The starting design is an antibody Fv, modelled against a bacterial DUF2283 domain-containing protein.

Target sequence: MKITYDSQADALYIGLRDTQAHDNVDIEEGVSADLDTAGHVIGFEILDASKRLTPAELHSLHVENLTILPGDEAARVP

Starting design: VH: QVQLVQSGAEVKKPGSSVKVSCKASGGIFRYYIISWVRQAPGQGLEWMGGIITRFGTTNYAQKFQGRVTITADESTSTAYMELSSLRSEDTAVYYCARNRVRVRFPNYELDVWGQGTLVTVSS VL: AIRMTQSPSSVSASVGDRVTITCRASQGIDFFVAWYQQKPGRAPKLLISTASRRRSGVPSRFSGGGSGRGFTLTISSLQLEDFATYYCQQGYDEPLTFGQGTKVEIK

Modelled complex:
Amino acid sequence: MKITYDSQADALYIGLRDTQAHDNVDIEEGVSADLDTAGHVIGFEILDASKRLTPAELHSLHVENLTILPGDEAARVP
Amino acid sequence: QVQLVQSGAEVKKPGSSVKVSCKASGGIFRYYIISWVRQAPGQGLEWMGGIITRFGTTNYAQKFQGRVTITADESTSTAYMELSSLRSEDTAVYYCARNRVRVRFPNYELDVWGQGTLVTVSS
Amino acid sequence: AIRMTQSPSSVSASVGDRVTITCRASQGIDFFVAWYQQKPGRAPKLLISTASRRRSGVPSRFSGGGSGRGFTLTISSLQLEDFATYYCQQGYDEPLTFGQGTKVEIK
Repeated sequence: MKITYDSQADALYIGLRDTQAHDNVDIEEGVSADLDTAGHVIGFEILDASKRLTPAELHSLHVENLTILPGDEAARVP
Repeated sequence: QVQLVQSGAEVKKPGSSVKVSCKASGGIFRYYIISWVRQAPGQGLEWMGGIITRFGTTNYAQKFQGRVTITADESTSTAYMELSSLRSEDTAVYYCARNRVRVRFPNYELDVWGQGTLVTVSS
Repeated sequence: AIRMTQSPSSVSASVGDRVTITCRASQGIDFFVAWYQQKPGRAPKLLISTASRRRSGVPSRFSGGGSGRGFTLTISSLQLEDFATYYCQQGYDEPLTFGQGTKVEIK
């Protein structure tokens, strides 16, 4: 998973797969999902990222519970 | 639904200018690229240029460079195309059309069109 | 600029006929081709995105195909409302460029 910010376009991208998009659908205005040829989401694009996040939020990433458990134990869903 | 509504038909003399408006509704204008495409009588479609509305960034086809000016006003959700030094061969229907802004994987397709504005240039 | 060469320039056809229109790009453009339908006095209408994806509300008799440099629009069973002019357009790079158009006329 790769997260990038384009400062010239003020666009945040959350890439789930490193492949070219075949299609794109809006989730809301300025927020869209890129799709592959099979219709699976490969990434999200967020325009006006600096209007949606503070400078501190835009420069920080918090990752929690990034631990793969043994097969007979599963992470609890909230 | 996103709609684009253009200003009315105009009759102009050679050497003058025309300014056509394109008002958007039903969406968020700042997330558009507005392109201008013209069609002379009995002819095909010709892209003139476009504007990324939230940045005001323009790109013009070389043929029109120096004669065309495209602008956008976010407060009124309106784009404008001005063509100067008009000649008889500029007689055409002028369309505005929308492309949604995409940064990572751009695809320049025009999914919403205005109704067209006939500009007639005659002496 | 990327040239789009469309053929044929016109087709005379009857209701129920299968019509195929081709479009060739002067360079590779992957699948970045759009197809438009235009009726006289009307603005173009986007039918097909990304070479093959039919837009919402477009009848299933319209299909698109191809990739790279060669693309097709097929109308599997022509209806009265399908008599119009059709344009391909490359969406790969600016300046945007269109094919010359194909007029589909009633025989």

All structures and binding effects here are computed predictions, with no experimental measurements behind them. H: and L: mark the binder's heavy and light chains, target residues have no prefix, and numbering is sequential along each chain.

The third heavy-chain loop makes much of the interface: H:R100 and H:R102 engage the target's N24 and D26, while H:V103 and H:R104 form backbone hydrogen bonds with E45. H:Y31 rests against E29, G30, L47 and D48, and H:R30 pairs with D48. The light chain meets H22 and D23. This design is the first reference, the best so far against which a change is judged.

## Design 1

Problem: What does L:F31->L do in the first light-chain loop?

Solution: It is predicted to be harmless, and the reference stays. Phenylalanine lies against H22, whereas the smaller leucine only grazes H22 and T37. L:D30 and L:F32 take up contact with H22, and L:T50 hydrogen-bonds to D23, which may compensate.

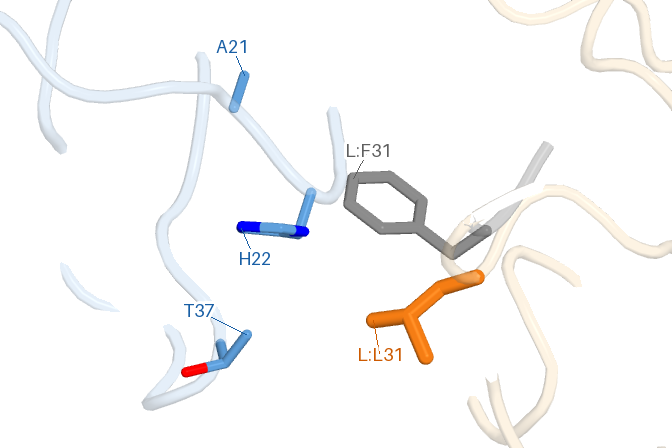
L:F31->L near A21, H22 and T37, with the old side chain gray, the new one orange and target residues blue. In every panel, a dashed line is a polar contact in that particular model; a bond that most other predictions lack is treated as absent in the text.

## Design 2

Problem: How does H:R54->K/L:F31->M fare?

Solution: Computed binding stays about level, so neither change is kept. Lysine preserves arginine's hydrogen bond to the A9 backbone and trades contact with L47 for a salt bridge to D48. Methionine, like leucine, only brushes H22, while L:D30 again bonds to it. Gains and losses appear to balance.

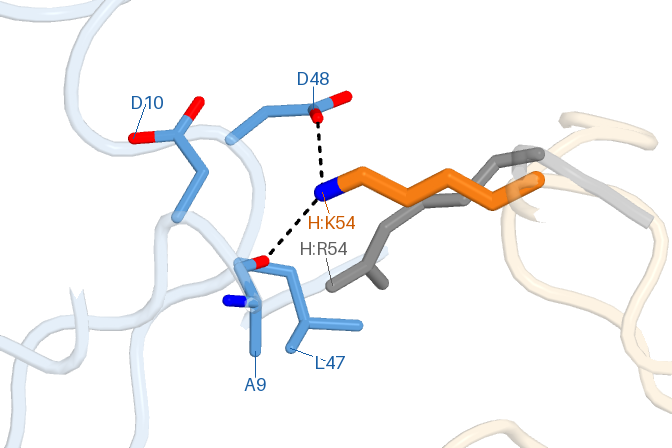
H:R54->K beside the target's A9, D10, L47 and D48.

## Design 3

Problem: What follows from H:Y31->Q/H:R54->M?

Solution: The modelled interaction is about as strong as before, and the reference stands. Glutamine loses tyrosine's contacts with E29 and R52, but still touches L47 and hydrogen-bonds to D48, adding a bond to the G30 backbone. It may therefore cover much of tyrosine's role. Methionine gives up the hydrogen bond to A9.

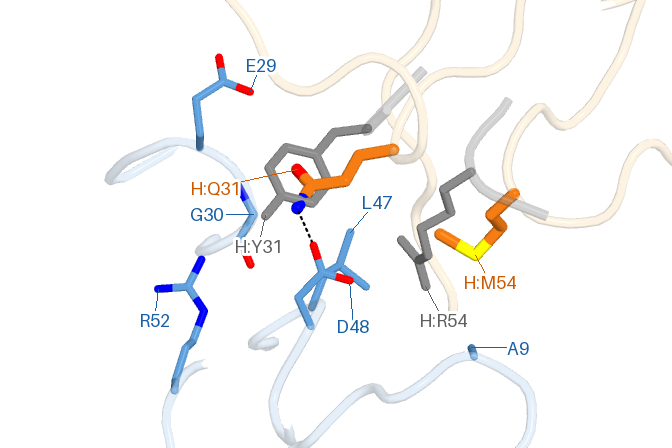
H:Y31->Q/H:R54->M among the target's A9, E29, G30, L47, D48 and R52.

## Design 4

Problem: What is the effect of H:Y31->G/H:F105->L?

Solution: The pair is predicted to destabilize the complex greatly and is dropped. The variant cannot be placed reliably, so its contacts are unknown. Glycine removes the ring that covers L47 and the hydrogen-bonding group serving the D48 and R52 patch, while leucine replaces the ring beside Q20 and A21. Losing tyrosine is a plausible cause, but neither change is tested alone.

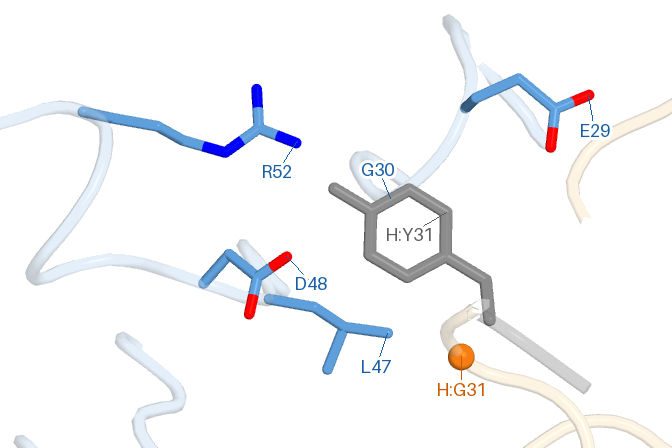
H:Y31->G laid onto the reference's pose, near E29, G30, L47, D48 and R52.

## Design 5

Problem: How does the complex respond to H:R100->S/L:R53->Y?

Solution: Computed binding goes down sharply, and the reference remains. There, H:R100 hydrogen-bonds to N24 and forms a salt bridge with D26, while L:R53 pairs with D23. No dependable arrangement emerges for the variant. Removing positive charge opposite this acidic strand probably matters, though each change's share is unknown.

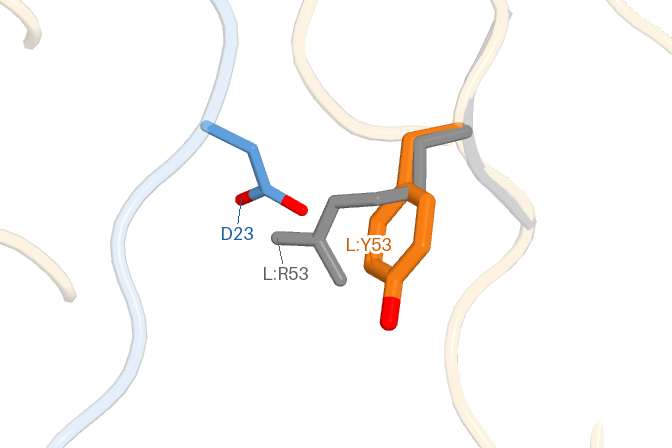
L:R53->Y superimposed on the reference's pose, beside D23.

## Design 6

Problem: What does H:V101->F do in the third heavy-chain loop?

Solution: It is predicted to be helpful, and this design becomes the reference. Both side chains touch L47, but the larger ring may cover that nonpolar residue more fully. Elsewhere, H:R102 gains a hydrogen bond to S32 and L:T50 gains one to D23, while some contacts lapse, including that of H:R54 with L47.

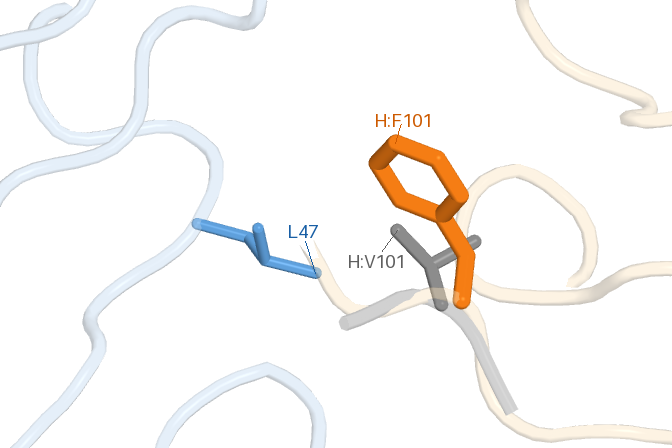
H:V101->F next to the target's L47.

## Design 7

Problem: With H:F101 carried forward, what comes of H:R30->K?

Solution: The modelled interaction gets weaker, so arginine stays. Lysine keeps the D48 salt bridge and remains near the like-charged K51, but no longer nestles against D48. H:R54 also loses its bond to the A9 backbone. Arginine's broad, flat end seems to offer something beyond charge.

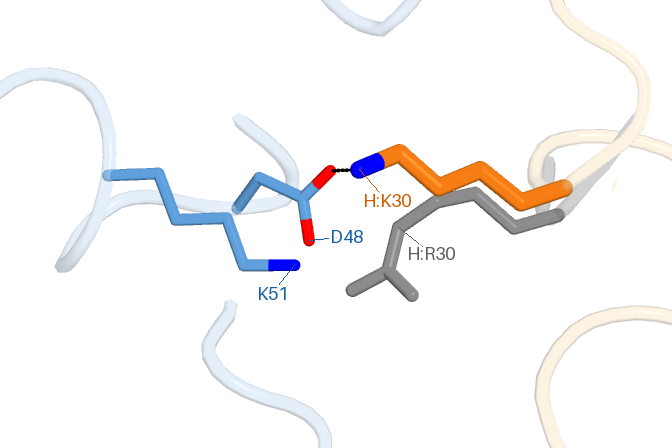
H:R30->K with the target's D48 and K51.

## Design 8

Problem: How does H:R30->Y/H:R100->K compare with the reference?

Solution: It is predicted to be harmful and is set aside. Tyrosine loses the D48 salt bridge and scarcely reaches that residue. Lysine retains the D26 salt bridge but loses the hydrogen bonds to N24 and its backbone, which arginine's several donor groups can supply. Either loss could explain the result.

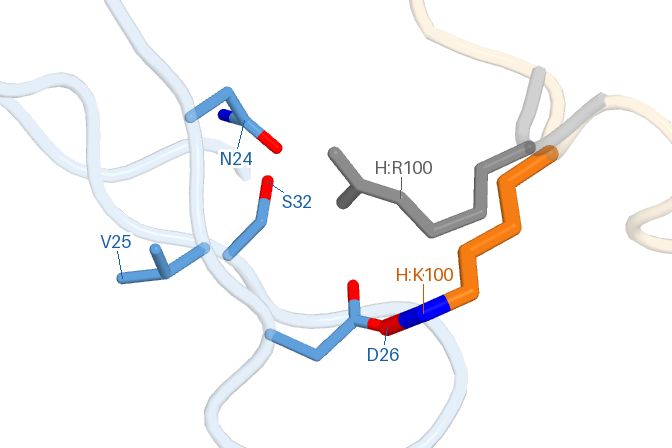
H:R100->K facing the target's N24, V25, D26 and S32.

## Design 9

Problem: What happens with H:F105->Y/L:T50->R?

Solution: Computed binding goes down, and neither change is retained. In the reference, H:F105 lies along A21 through N24. Tyrosine keeps A21 but otherwise turns to D34 and the T19 backbone. Arginine exchanges threonine's hydrogen bond to D23 for one to the A21 backbone. H:R102 also loses its bond to S32, and H:V103 fits less closely against E45, so the new contacts may come at their neighbours' expense.

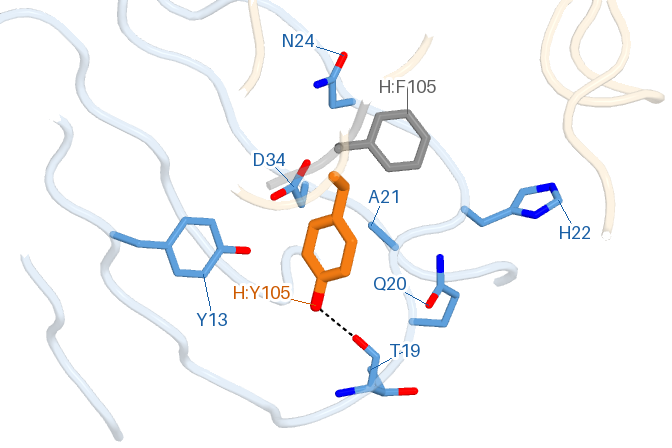
H:F105->Y amid target residues including T19, A21, H22, N24 and D34.

## Design 10

Problem: What does H:F105->T do on its own?

Solution: The change is predicted to be harmless, though it is not adopted. Threonine touches only A21 of the stretch that phenylalanine covers. H:R102 loses its D26 salt bridge but settles against N24. A large ring seems unnecessary here.

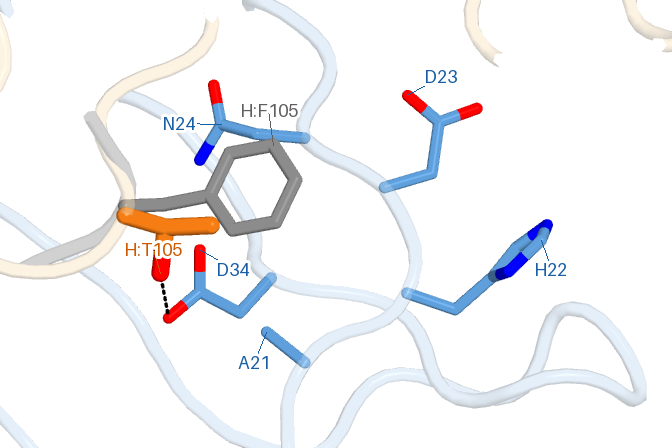
H:F105->T beside the target's A21, H22, D23, N24 and D34.

## Design 11

Problem: How does H:I28->N play out in the first heavy-chain loop?

Solution: Computed binding hardly moves, leaving the reference in place. Isoleucine leans on E29, whereas asparagine makes a backbone hydrogen bond with it. The exchange appears roughly even.

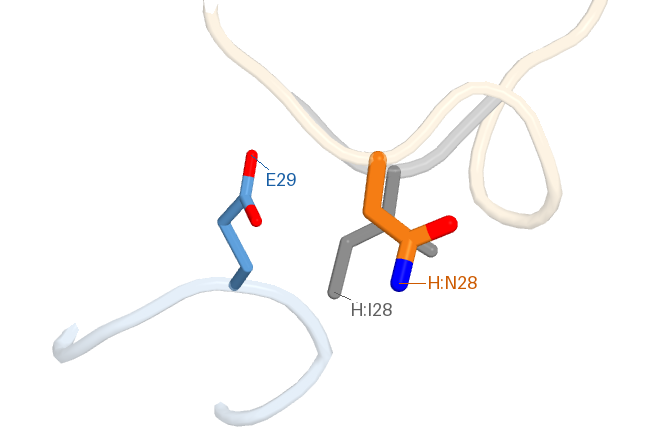
H:I28->N next to the target's E29.

## Design 12

Problem: What results from H:F105->H?

Solution: The modelled interaction is little altered, and phenylalanine stays. Like threonine, histidine keeps A21 and lets go of H22, D23 and N24. New contacts from H:R102 to N24 and from L:D30 to Q20 may offset that loss.

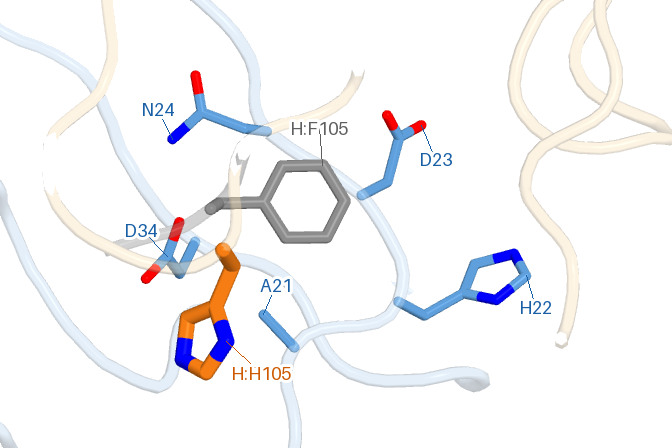
H:F105->H near the target's A21, H22, D23, N24 and D34.

## Design 13

Problem: Where does H:R54->N/H:V103->N lead?

Solution: The pair is predicted to be about neutral and is not carried forward. H:N54 has no lasting target contact, giving up arginine's links to A9 and D48. H:N103 keeps the backbone bond to E45, hydrogen-bonds to D6 and touches A9 and A11. These effects may cancel, or both may be small.

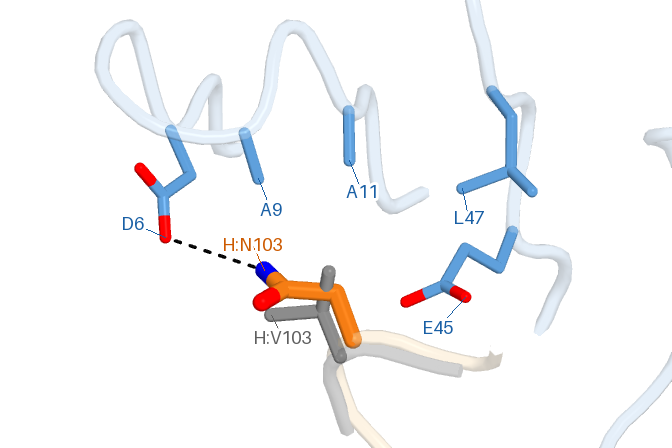
H:V103->N among the target's D6, A9, A11, E45 and L47.

## Design 14

Problem: What is the effect of H:I28->T/L:F31->L?

Solution: The pair is predicted to stabilize the complex, and both changes join H:F101 in a new reference. Threonine makes a backbone hydrogen bond with E29, as asparagine does, plus another that suits its hydroxyl group. Leucine again loosens contact with H22 as L:D30 and L:F32 take it up. Since L:F31->L is neutral in the starting design, threonine is the likelier contributor, but it is not tested alone.

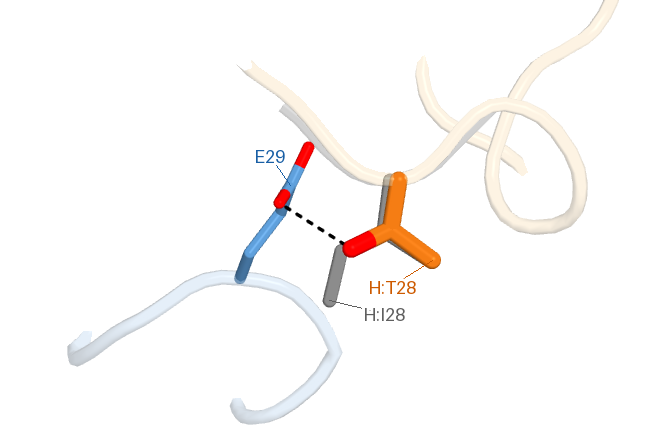
H:I28->T beside the target's E29.

## Design 15

Problem: How does H:R104->H fare against this reference?

Solution: Computed binding is essentially unchanged, and arginine remains. Histidine likewise rests against Y13 and keeps the backbone hydrogen bond to E45, suggesting that this position needs no full positive charge.

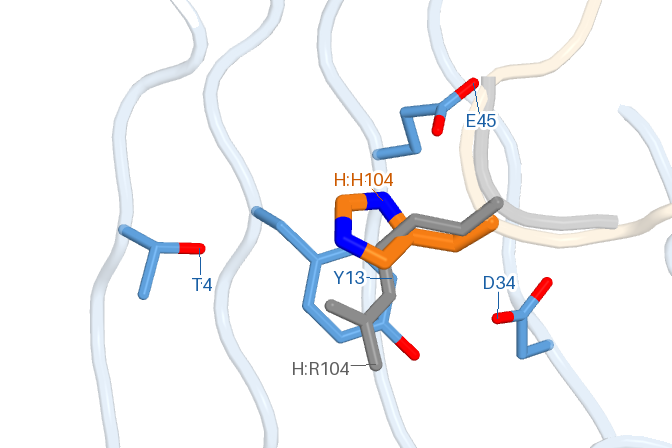
H:R104->H with the target's T4, Y13, D34 and E45.

## What the target favors

The best overall is design 14, carrying H:I28->T/H:V101->F/L:F31->L. Its predicted binding is far stronger than the starting design's, with moderate confidence in the modelled interface.

Final design: VH: QVQLVQSGAEVKKPGSSVKVSCKASGGTFRYYIISWVRQAPGQGLEWMGGIITRFGTTNYAQKFQGRVTITADESTSTAYMELSSLRSEDTAVYYCARNRFRVRFPNYELDVWGQGTLVTVSS VL: AIRMTQSPSSVSASVGDRVTITCRASQGIDLFVAWYQQKPGRAPKLLISTASRRRSGVPSRFSGGGSGRGFTLTISSLQLEDFATYYCQQGYDEPLTFGQGTKVEIK

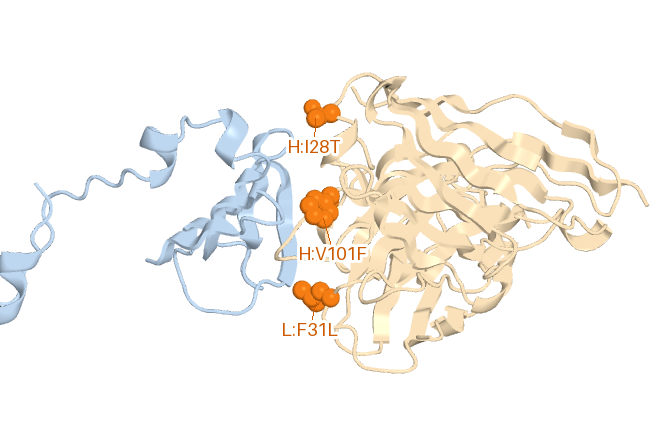
The whole final complex, with the target pale blue, the binder pale orange and side chains that differ from the start as orange spheres.

The predictions favor arginines facing the target's aspartates: H:R30 at D48, H:R100 at D26 and neighbouring N24, and probably L:R53 at D23. Around L47 they favor a large nonpolar side chain, H:F101, alongside one that offers both surface contact and hydrogen bonds, such as H:Y31. A small hydrogen-bond donor, H:T28, appears to suit E29.

The backbone bonds from H:V103 and H:R104 to E45 persist with other side chains and look worth preserving. H:R54, H:F105 and L:F31 each tolerate several replacements.

The predictions argue against replacing H:R30, even with lysine. On the less direct evidence of paired changes, they also discourage reducing H:Y31 to glycine, shortening H:R100, removing the positive charges opposite D23 and D26 together, and combining H:F105->Y with L:T50->R.